Client: An arginine on my target, a transcription factor from Seminavis robusta, meets three residues of my 92-residue minibinder at once.

The target sequence is: MSNPSRAQEPAIRLPPTISLCIDAQRQRFPGLLHMVLSRASSGIDPDTEAIVSFQDHGRAFRIHNQEQFCERVLPVLFLEAMSWNDFLEQLRRFGFRRLTNAGPDQGAFYHLHFSHHQPQLAEHIVYNETEIAPLDRPGPNLALIHPTP

The starting binder is: MSEELEKRIKEFLKALKEDDEALEFILKQAEKIDIDELAEILFDYLEGIDPEAEKYLPEYKEFAKRIAKRIINAVKLFGKDALEKAKEFLKV

Modelled complex:
């Protein structure tokens, strides 16, 4: 560890250029989320699986432990400091829904292009800054796609 | 000015992503040290690649802390796979 002679750290405002770099990195979010979920659902990482995992059919995911997700996962997904509500807004801006369907997928997060079995589709999930739908909405009946044995 | 800082931060991320030896060292340290300690290592790396680093010192310190937090949490999540995955979350 070096001993630099620089002054005590001052109060730092985020300059606009750092904000723009953070915004460019934001588009990486869907792919990074998929990487984390694939790890969590691989069977080799039960600690992460206890925090977040794909549903059995692979077309939606569930956050099991909100506090641990915010502490351990969000810093990997975003360079910005994120609260839970900030994260929900990001999901909404990327076009995810929190399913209101009655049944096993209620409360799980869904996007048409977010599939465990088709990771390349995540590249098509884009951030919308303007007109967006509410987060809590019904979606397709996912229980019929890949029923668990 | 703001355009110049953005260029420099992109050069930092690209340099780190492409420097396997530095990245392996940083990931190994991330297993052992906290965020503030890793941020110091990243900041020293940034100073080494940018001869005009003094102009952006507060910004570079803040950015180094954010990257350090990401790296430490990525090492916790990905374990031995962290090197392979690290290049994905350093893409610009």
């Amino acid at each position: 560890m070096s001993n630099p002679s620089r002054a005590q750290e001052p109060a730092i405002r985020l300059p606009p250029t750092i904000s723009l770099c953070i915004d460019a990195q934001r588009q990486r979010f869907p792919g990074l989320l998929h990487m984390v979920l694939s790890r969590a659902s691989s069977g080799i990482d039960p600690d992460t699986e206890a925090i977040v995992s794909f549903q059995d059919h692979g077309r939606a995911f569930r956050i099991h432990n909100q506090e641990q997700f915010c502490e351990r996962v969000l810093p990997v997904l975003f360079l910005e400091a994120m609260s839970w509500n900030d994260f929900l807004e990001q999901l909404r801006r990327f076009g995810f829904r929190r399913l209101t369907n009655a049944g096993p997928d209620q409360g799980a997060f869904y996007h048409l292009h977010f599939s465990h079995h088709q990771p390349q589709l995540a590249e098509h999930i884009v951030y919308n800054e303007t007109e967006i739908a509410p987060l809590d909405r019904p979606g397709p009946n996912l229980a019929l796609i890949h029923p668990t044995p | 000015m703001s355009e110049e800082l953005e260029k420099r931060i992109k050069e930092f991320l690209k340099a780190l992503k492409e420097d396997d030896e530095a990245l392996e060292f940083i990931l190994k340290q991330a297993e052992k040290i906290d965020i503030d300690e890793l941020a110091e290592i990243l900041f020293d790396y940034l100073e080494g690649i940018d001869p005009e680093a003094e102009k952006y010192l507060p910004e570079y310190k803040e950015f180094a802390k954010r990257i350090a937090k990401r790296i430490i949490n990525a090492v916790k999540l990905f374990g031995k796979d962290a090197l392979e995955k690290a290049k994905e979350f350093l893409k610009v």

What holds them together?

Consultant: All structures and binding effects here come from prediction, with no laboratory measurement behind them. That arginine, target Arg39, meets binder Leu77, Phe78 and Asp81. Binder helices 4 and 5 cover a greasy patch of target Leu32, Met35, Val36, Val76 and Leu79, while helix 3 reaches the target's N-terminal stretch.

Client: Taking the start as the current lead, estimate what the binder mutations Glu40His, Phe43Leu, Pro58Glu and Phe78Tyr do together.

Consultant: They likely impair binding severely, and no reliable complex emerges. In the lead, binder Glu40 and Phe43 engage target Arg6, binder Pro58 touches target Ile12, and binder Phe78 lies against target Met35, Val36 and Arg39. A tyrosine hydroxyl might sit poorly there, but any of the four could be responsible.

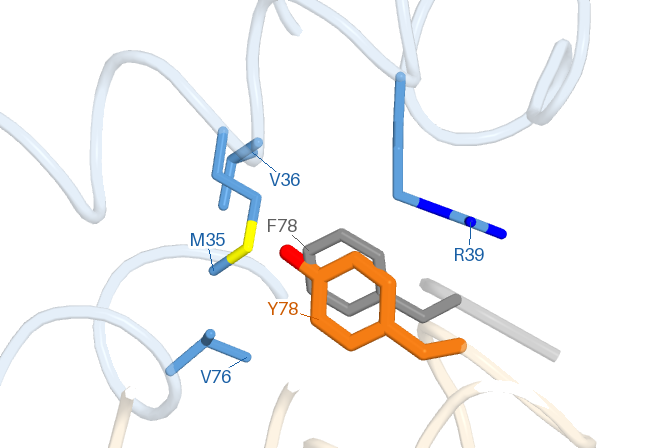
Phe78Tyr near target Met35, Val36 and Arg39, with the old side chain gray, the new one orange and target residues blue. Here and below, any dashes link polar atoms that lie close in one sampled model; the discussion ignores those that don't recur across predictions.

Client: Is binding enhanced by Glu59Lys, Asp81Glu and Glu88Asp?

Consultant: No, it is predicted to weaken. Binder Glu81 keeps the salt bridge to target Arg39. The shorter binder Asp88 still pairs with target Arg28, adding a backbone hydrogen bond, but leaves target Met35. Binder position 59 loses target Pro15, and the binder shifts. Preserving the charge pairs seems insufficient.

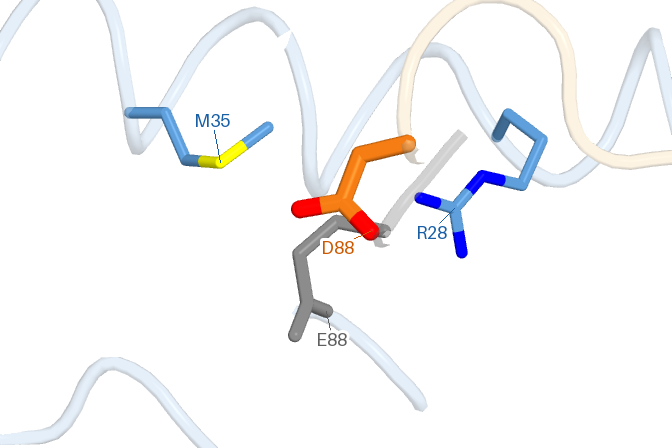
Glu88Asp beside target Arg28 and Met35.

Client: Your verdict on Lys65Gln, Arg66Trp and Glu88Trp?

Consultant: Strongly detrimental in the model, with no trustworthy placement. Binder Lys65 has no stable contact to lose, Arg66 only grazes the target, and Glu88 pairs with target Arg28. Two bulky tryptophans may be hard to accommodate, though their effects cannot be separated.

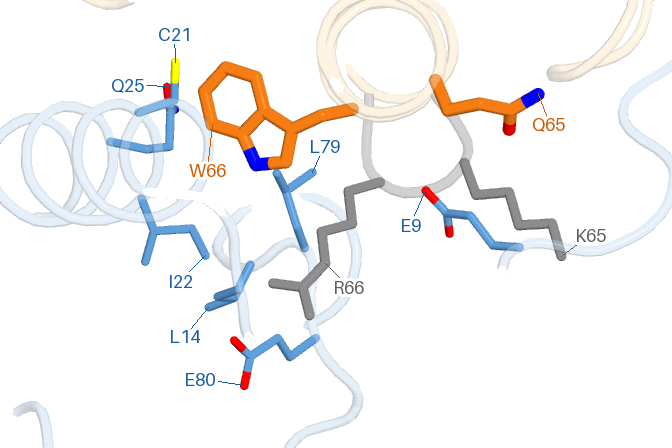
Arg66Trp and Lys65Gln, with target residues including Leu14, Ile22, Leu79 and Glu80.

Client: True or false: with Arg70Asn alone, the binder falls short of the current lead.

Consultant: True, predicted binding is far poorer and the pose becomes uncertain. Binder Arg70 hydrogen-bonds to target Gln25 and the backbone of target Val76, while resting on target Leu79. In these surroundings, the shorter asparagine presumably cannot replace those links.

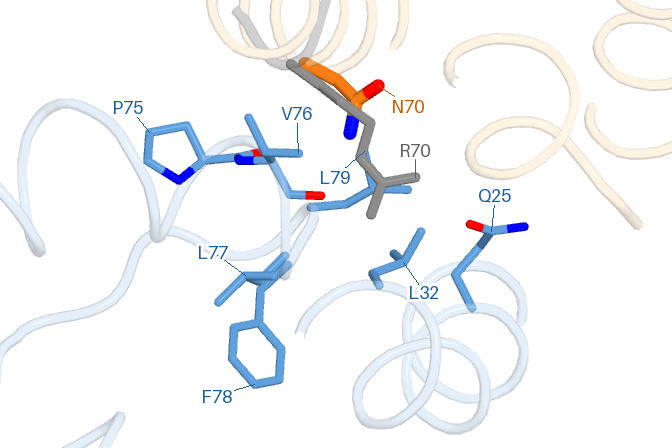
Arg70Asn laid onto the earlier design's pose, near target Gln25, Val76 and Leu79.

Client: What is your estimate for Glu47Arg, Arg66Glu and Lys76Met?

Consultant: Likely much weaker binding, without a dependable complex. Binder Glu47 skims target Arg6, binder Arg66 skims target Glu80, and binder Lys76 holds nothing steadily. Both charge reversals could bring like charges together, although such faint contacts explain little.

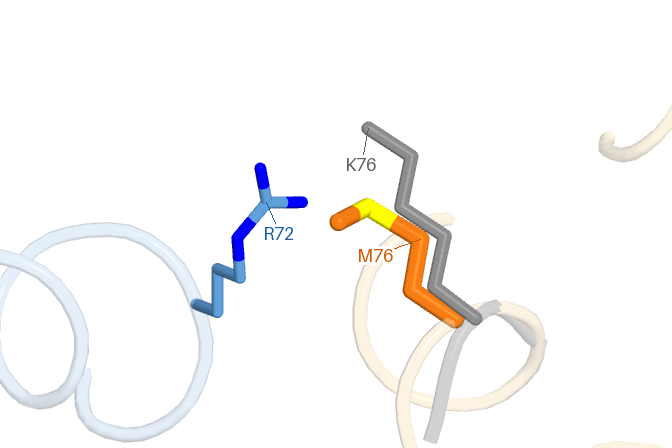
Lys76Met laid onto the earlier design's pose, near target Arg72.

Client: Do Ile9Leu, Phe12Leu, Asp44Glu and Phe78Asn enhance binding?

Consultant: No, expected binding drops sharply, and the model cannot settle on a pose. Binder Ile9 normally touches target Cys21, binder Asp44 hydrogen-bonds to target Ser2, and binder Phe12 has no lasting target contact. Replacing the ring at binder 78 with a small polar group plausibly uncovers target Met35 and Val36, but it is only one suspect.

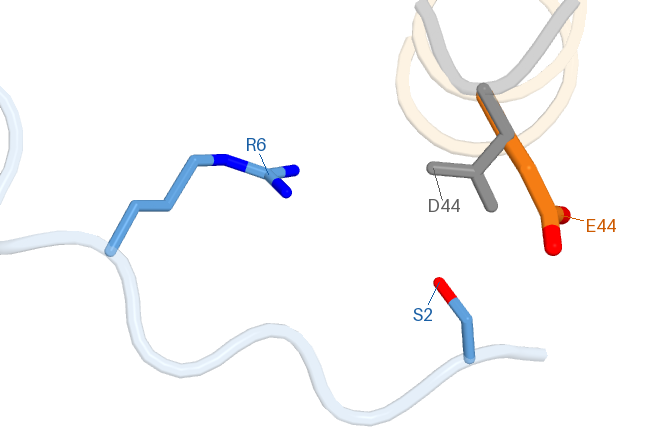
Asp44Glu laid onto the earlier design's pose, near target Ser2 and Arg6.

Client: And the verdict on Glu54Ala?

Consultant: Neutral by prediction, so the lead stays. This binder loop position makes no steady target contact with either side chain. Contacts elsewhere with target Arg6, Glu9 and Ile12 disappear at no apparent cost, suggesting that they contribute little.

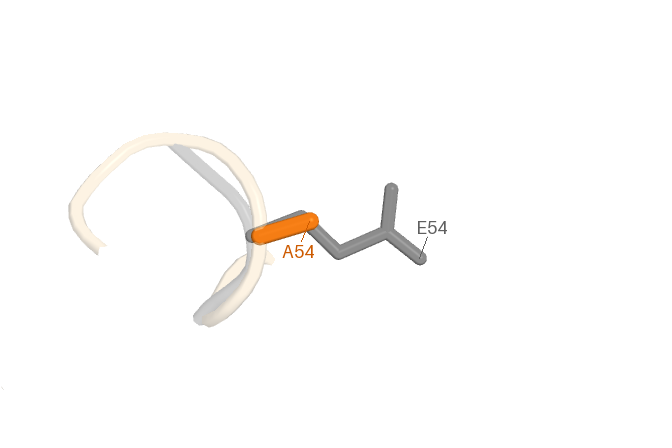
Glu54Ala, with no target residue close enough to be drawn.

Client: True or false: Glu59Asp, Arg70Asn, Ala74Val and Lys85Phe leave it binding less well.

Consultant: False, it is predicted to bind far better, and this variant becomes the current lead. Binder Lys85 touches only target Met35, whereas Phe85 covers target Leu32, Met35, Val36 and Val76, as suits a hydrophobic ring. Binder Val74 rests on target Val76, which alanine only brushes, and binder Asp59 adds target Ile18 to Pro15. In the shifted pose, binder Asn70 gives up target Gln25 and bonds to the backbone of target Pro75 and Val76.

Client: Yet Arg70Asn alone fares badly.

Consultant: Yes, so its effect depends on its companions. Better hydrophobic packing may seat the helix where asparagine can reach, but no single mutation can claim the gain.

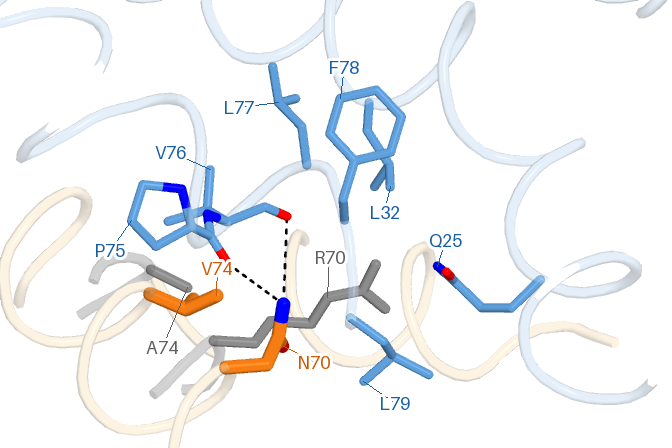
Arg70Asn and Ala74Val near target Gln25, Pro75, Val76 and Leu79.

Client: Would Asn73Ala improve, impair or maintain binding?

Consultant: It likely improves it, and is carried forward into the current lead. Both side chains touch target Pro75, but the small nonpolar alanine may fit that ring more comfortably, and it favors a helix. Binder Arg66 gains target Glu80 and Ala81, while binder Asn70 trades its backbone partner Val76 for target Phe78.

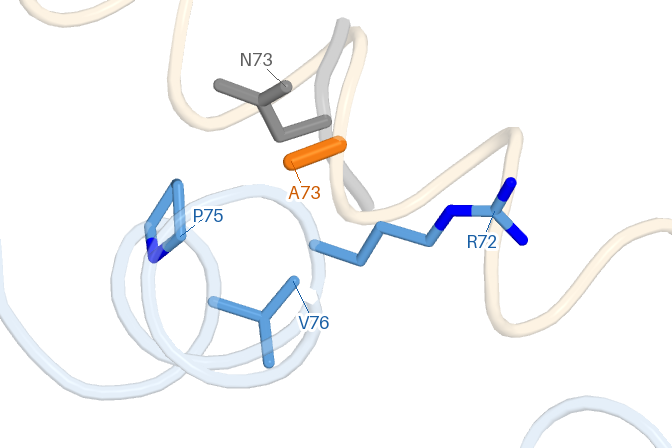
Asn73Ala beside target Arg72, Pro75 and Val76.

Client: Is binding enhanced by Val92Tyr?

Consultant: No, the model has it diminished. The binder's terminal valine sits against target Gln25, whereas tyrosine merely grazes target Ala24 and Gln25. Binder Arg66 also loses target Leu79, Glu80 and Ala81. The larger ring apparently finds no place to settle.

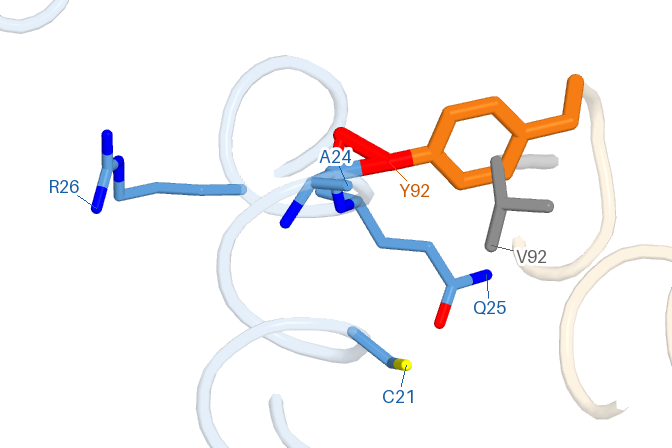
Val92Tyr near target Ala24 and Gln25.

Client: How do you judge Asp59Glu, Phe63Arg and Phe89His?

Consultant: As highly detrimental to predicted binding. Binder Phe63 lies on target Ile18 and Leu79, and arginine holds neither. Binder His89 adds hydrogen bonds but packs only on target Leu32 and Leu79, where phenylalanine also covers target Gln25, Val76 and Phe78. Binder 59 loses a faint contact, and the pose moves. Polar bonds seem a poor exchange for hydrophobic coverage here.

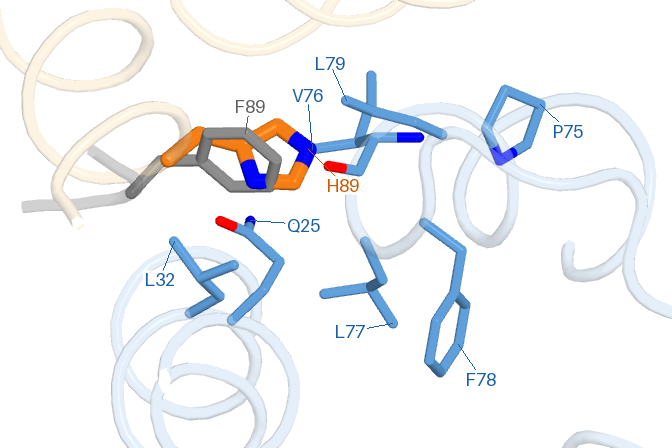
Phe89His among target Gln25, Leu32, Val76, Phe78 and Leu79.

Client: True or false: Asn70Leu, Glu84Tyr and Phe85Ile weaken binding.

Consultant: True, and the predicted loss is large. Binder Leu70 touches target Val76 and Leu79, but its side chain cannot make asparagine's hydrogen bonds to the target backbone. Binder Ile85 leaves the hydrophobic patch for target Arg39, Tyr84 finds no steady partner, and the binder shifts. Hydrophobicity without the matching shape appears inadequate.

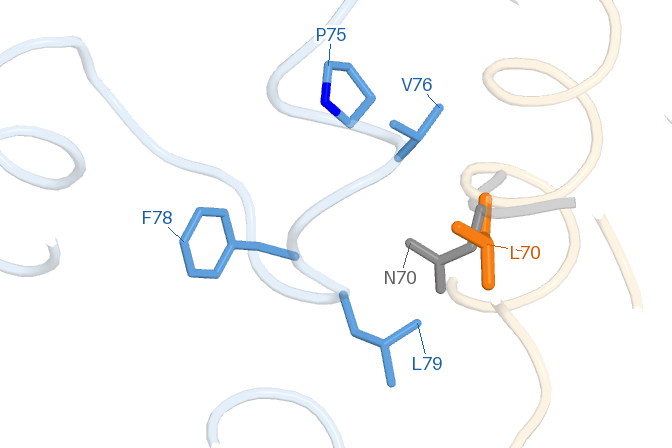
Asn70Leu beside target Pro75, Val76, Phe78 and Leu79.

Client: Estimate the effect of Leu5Met, Asn70Pro, Ala73Lys and Lys91Arg.

Consultant: They likely impair binding. Binder Met5 and Lys73 keep their predecessors' contacts with target Thr17 and Pro75. Binder Arg91 gains a salt bridge to target Glu123, though it sits near the like-charged target Arg28. Binder Pro70 loses the hydrogen bonds to the target backbone and may distort helix 4, which could outweigh that gain.

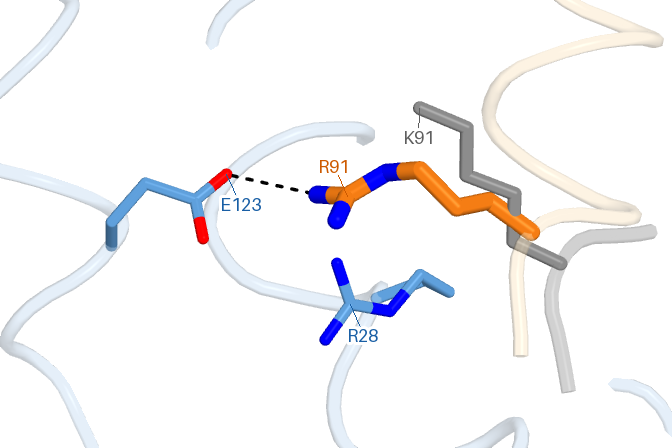
Lys91Arg with target Arg28 and Glu123.

Client: Do Glu62Lys, Asp81Glu and Glu88Lys strengthen it?

Consultant: No, predicted binding is essentially unaltered, and the lead stays. Binder Lys88 keeps target Met35 but gives up target Leu32 and the Arg28 salt bridge. Binder Lys62 picks up target Ile12, and binder Glu81 still pairs with target Arg39. The Arg28 bridge thus looks dispensable, unless the new contacts compensate.

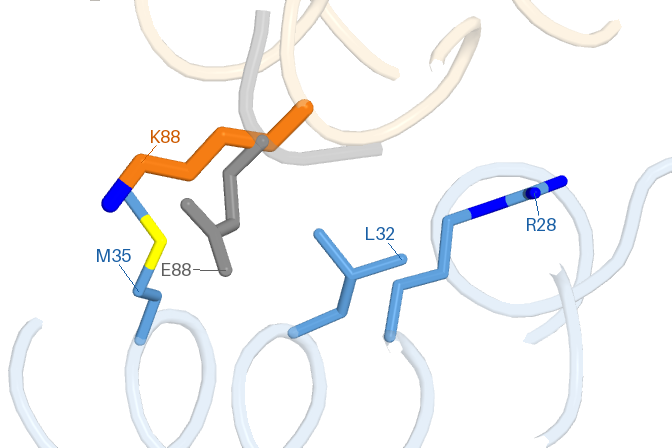
Glu88Lys near target Arg28, Leu32 and Met35.

Client: What is the verdict on Glu62Gln, Glu84Arg, Phe85Leu and Lys91Leu?

Consultant: Very detrimental, as modelled. Binder Leu85 keeps only target Met35 from the patch that phenylalanine spans. Binder Gln62 and Arg84 hardly engage the target, while Leu91 still touches target Arg28. The pose shifts and binder Arg66 loses its hold. As with isoleucine, the missing ring at 85 is a plausible cause.

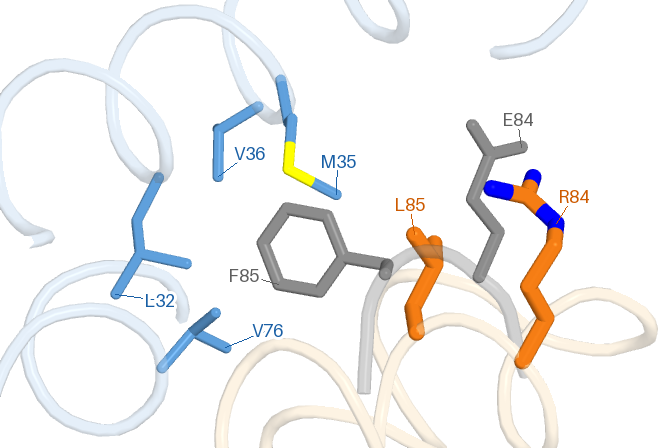
Phe85Leu and Glu84Arg near target Leu32, Met35, Val36 and Val76.

Client: True or false: with Glu6Asp, Arg66Pro, Leu77Gly and Phe85Tyr, it binds less well.

Consultant: True, far less well in the prediction. Binder Tyr85 keeps the whole patch and adds a bond to the backbone of target Val76, and binder Asp6 retains target Leu20. However, binder Pro66 loses target Glu80 and Ala81, and binder Gly77 loses target Val73 and Val76, though its backbone still bonds to target Arg39. Proline and glycine also destabilize helices, making them likelier culprits than tyrosine.

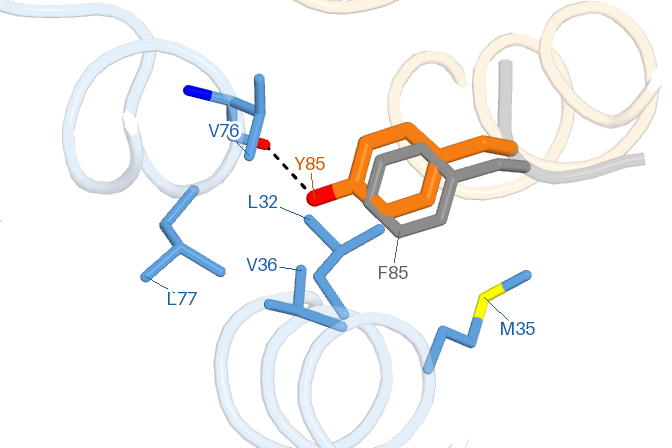
Phe85Tyr against target Leu32, Met35, Val36 and Val76.

Client: What do you expect from Glu6Lys, Leu13Met and Glu47Lys?

Consultant: They likely improve binding, and the variant becomes the current lead. Binder Met13 reaches target Gln25 and Leu79, where leucine has no steady contact, perhaps because methionine is longer and more flexible. Binder position 6 moves from target Leu20 to Ile22, and position 47 stays out of contact. Binder Lys10 also gains target Ile22, while binder Phe63 and Arg66 take up target Leu20. The credit belongs to the set.

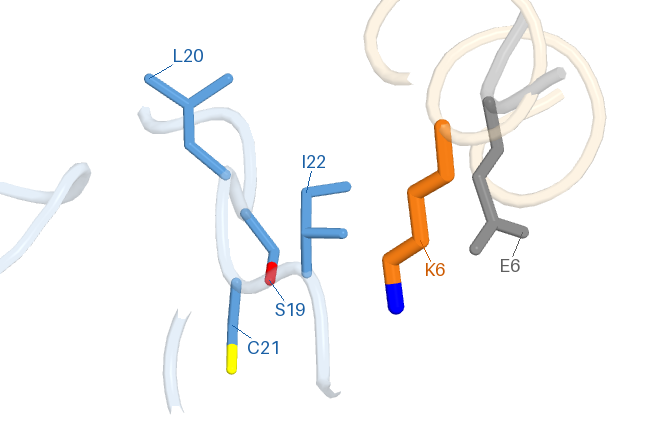
Glu6Lys near target Leu20 and Ile22.

Client: Which design is best overall?

Consultant: That one, with a confident modelled interface and far better predicted binding than the start. It carries Glu6Lys, Leu13Met, Glu47Lys, Glu59Asp, Arg70Asn, Asn73Ala, Ala74Val and Lys85Phe.

Its sequence is: MSEELKKRIKEFMKALKEDDEALEFILKQAEKIDIDELAEILFDYLKGIDPEAEKYLPDYKEFAKRIAKNIIAVVKLFGKDALEFAKEFLKV

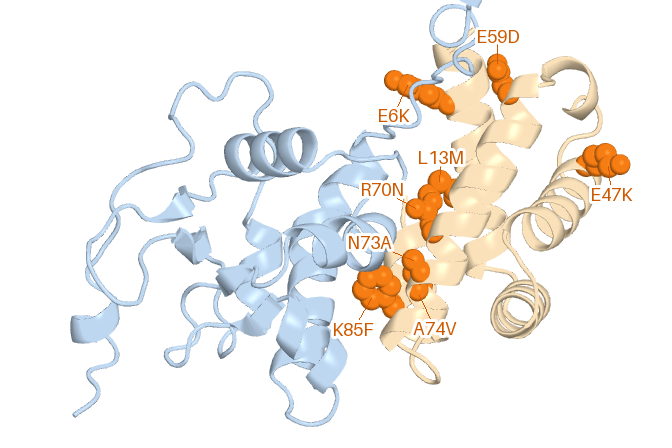
The whole final complex, with the target pale blue, the binder pale orange and side chains that differ from the start as orange spheres.

Client: So what does this target want from a binder?

Consultant: The predictions favor broad hydrophobic coverage. Phenylalanines at binder 78, 85 and 89 cover the surface around target Leu32, Met35, Val36 and Val76, supported by binder Val74 and Leu77. Binder Phe63 and Met13 close around target Leu79. Much of this evidence comes from combined mutations, so individual roles remain inferences.

Beside that core, they favor a small residue at binder 73 against target Pro75. The backbone of target residues 75 to 80 offers hydrogen bonds to binder Arg66 and Asn70, though asparagine is favored only with its accompanying mutations. An acidic residue at binder 81 pairs with target Arg39, while the charge at binder 88 seems negotiable.

They disfavor polar or smaller replacements for those phenylalanines, proline or glycine in helix 4, and tyrosine at binder 92. An extra salt bridge or hydrogen bond is unlikely to repay lost packing on the central patch.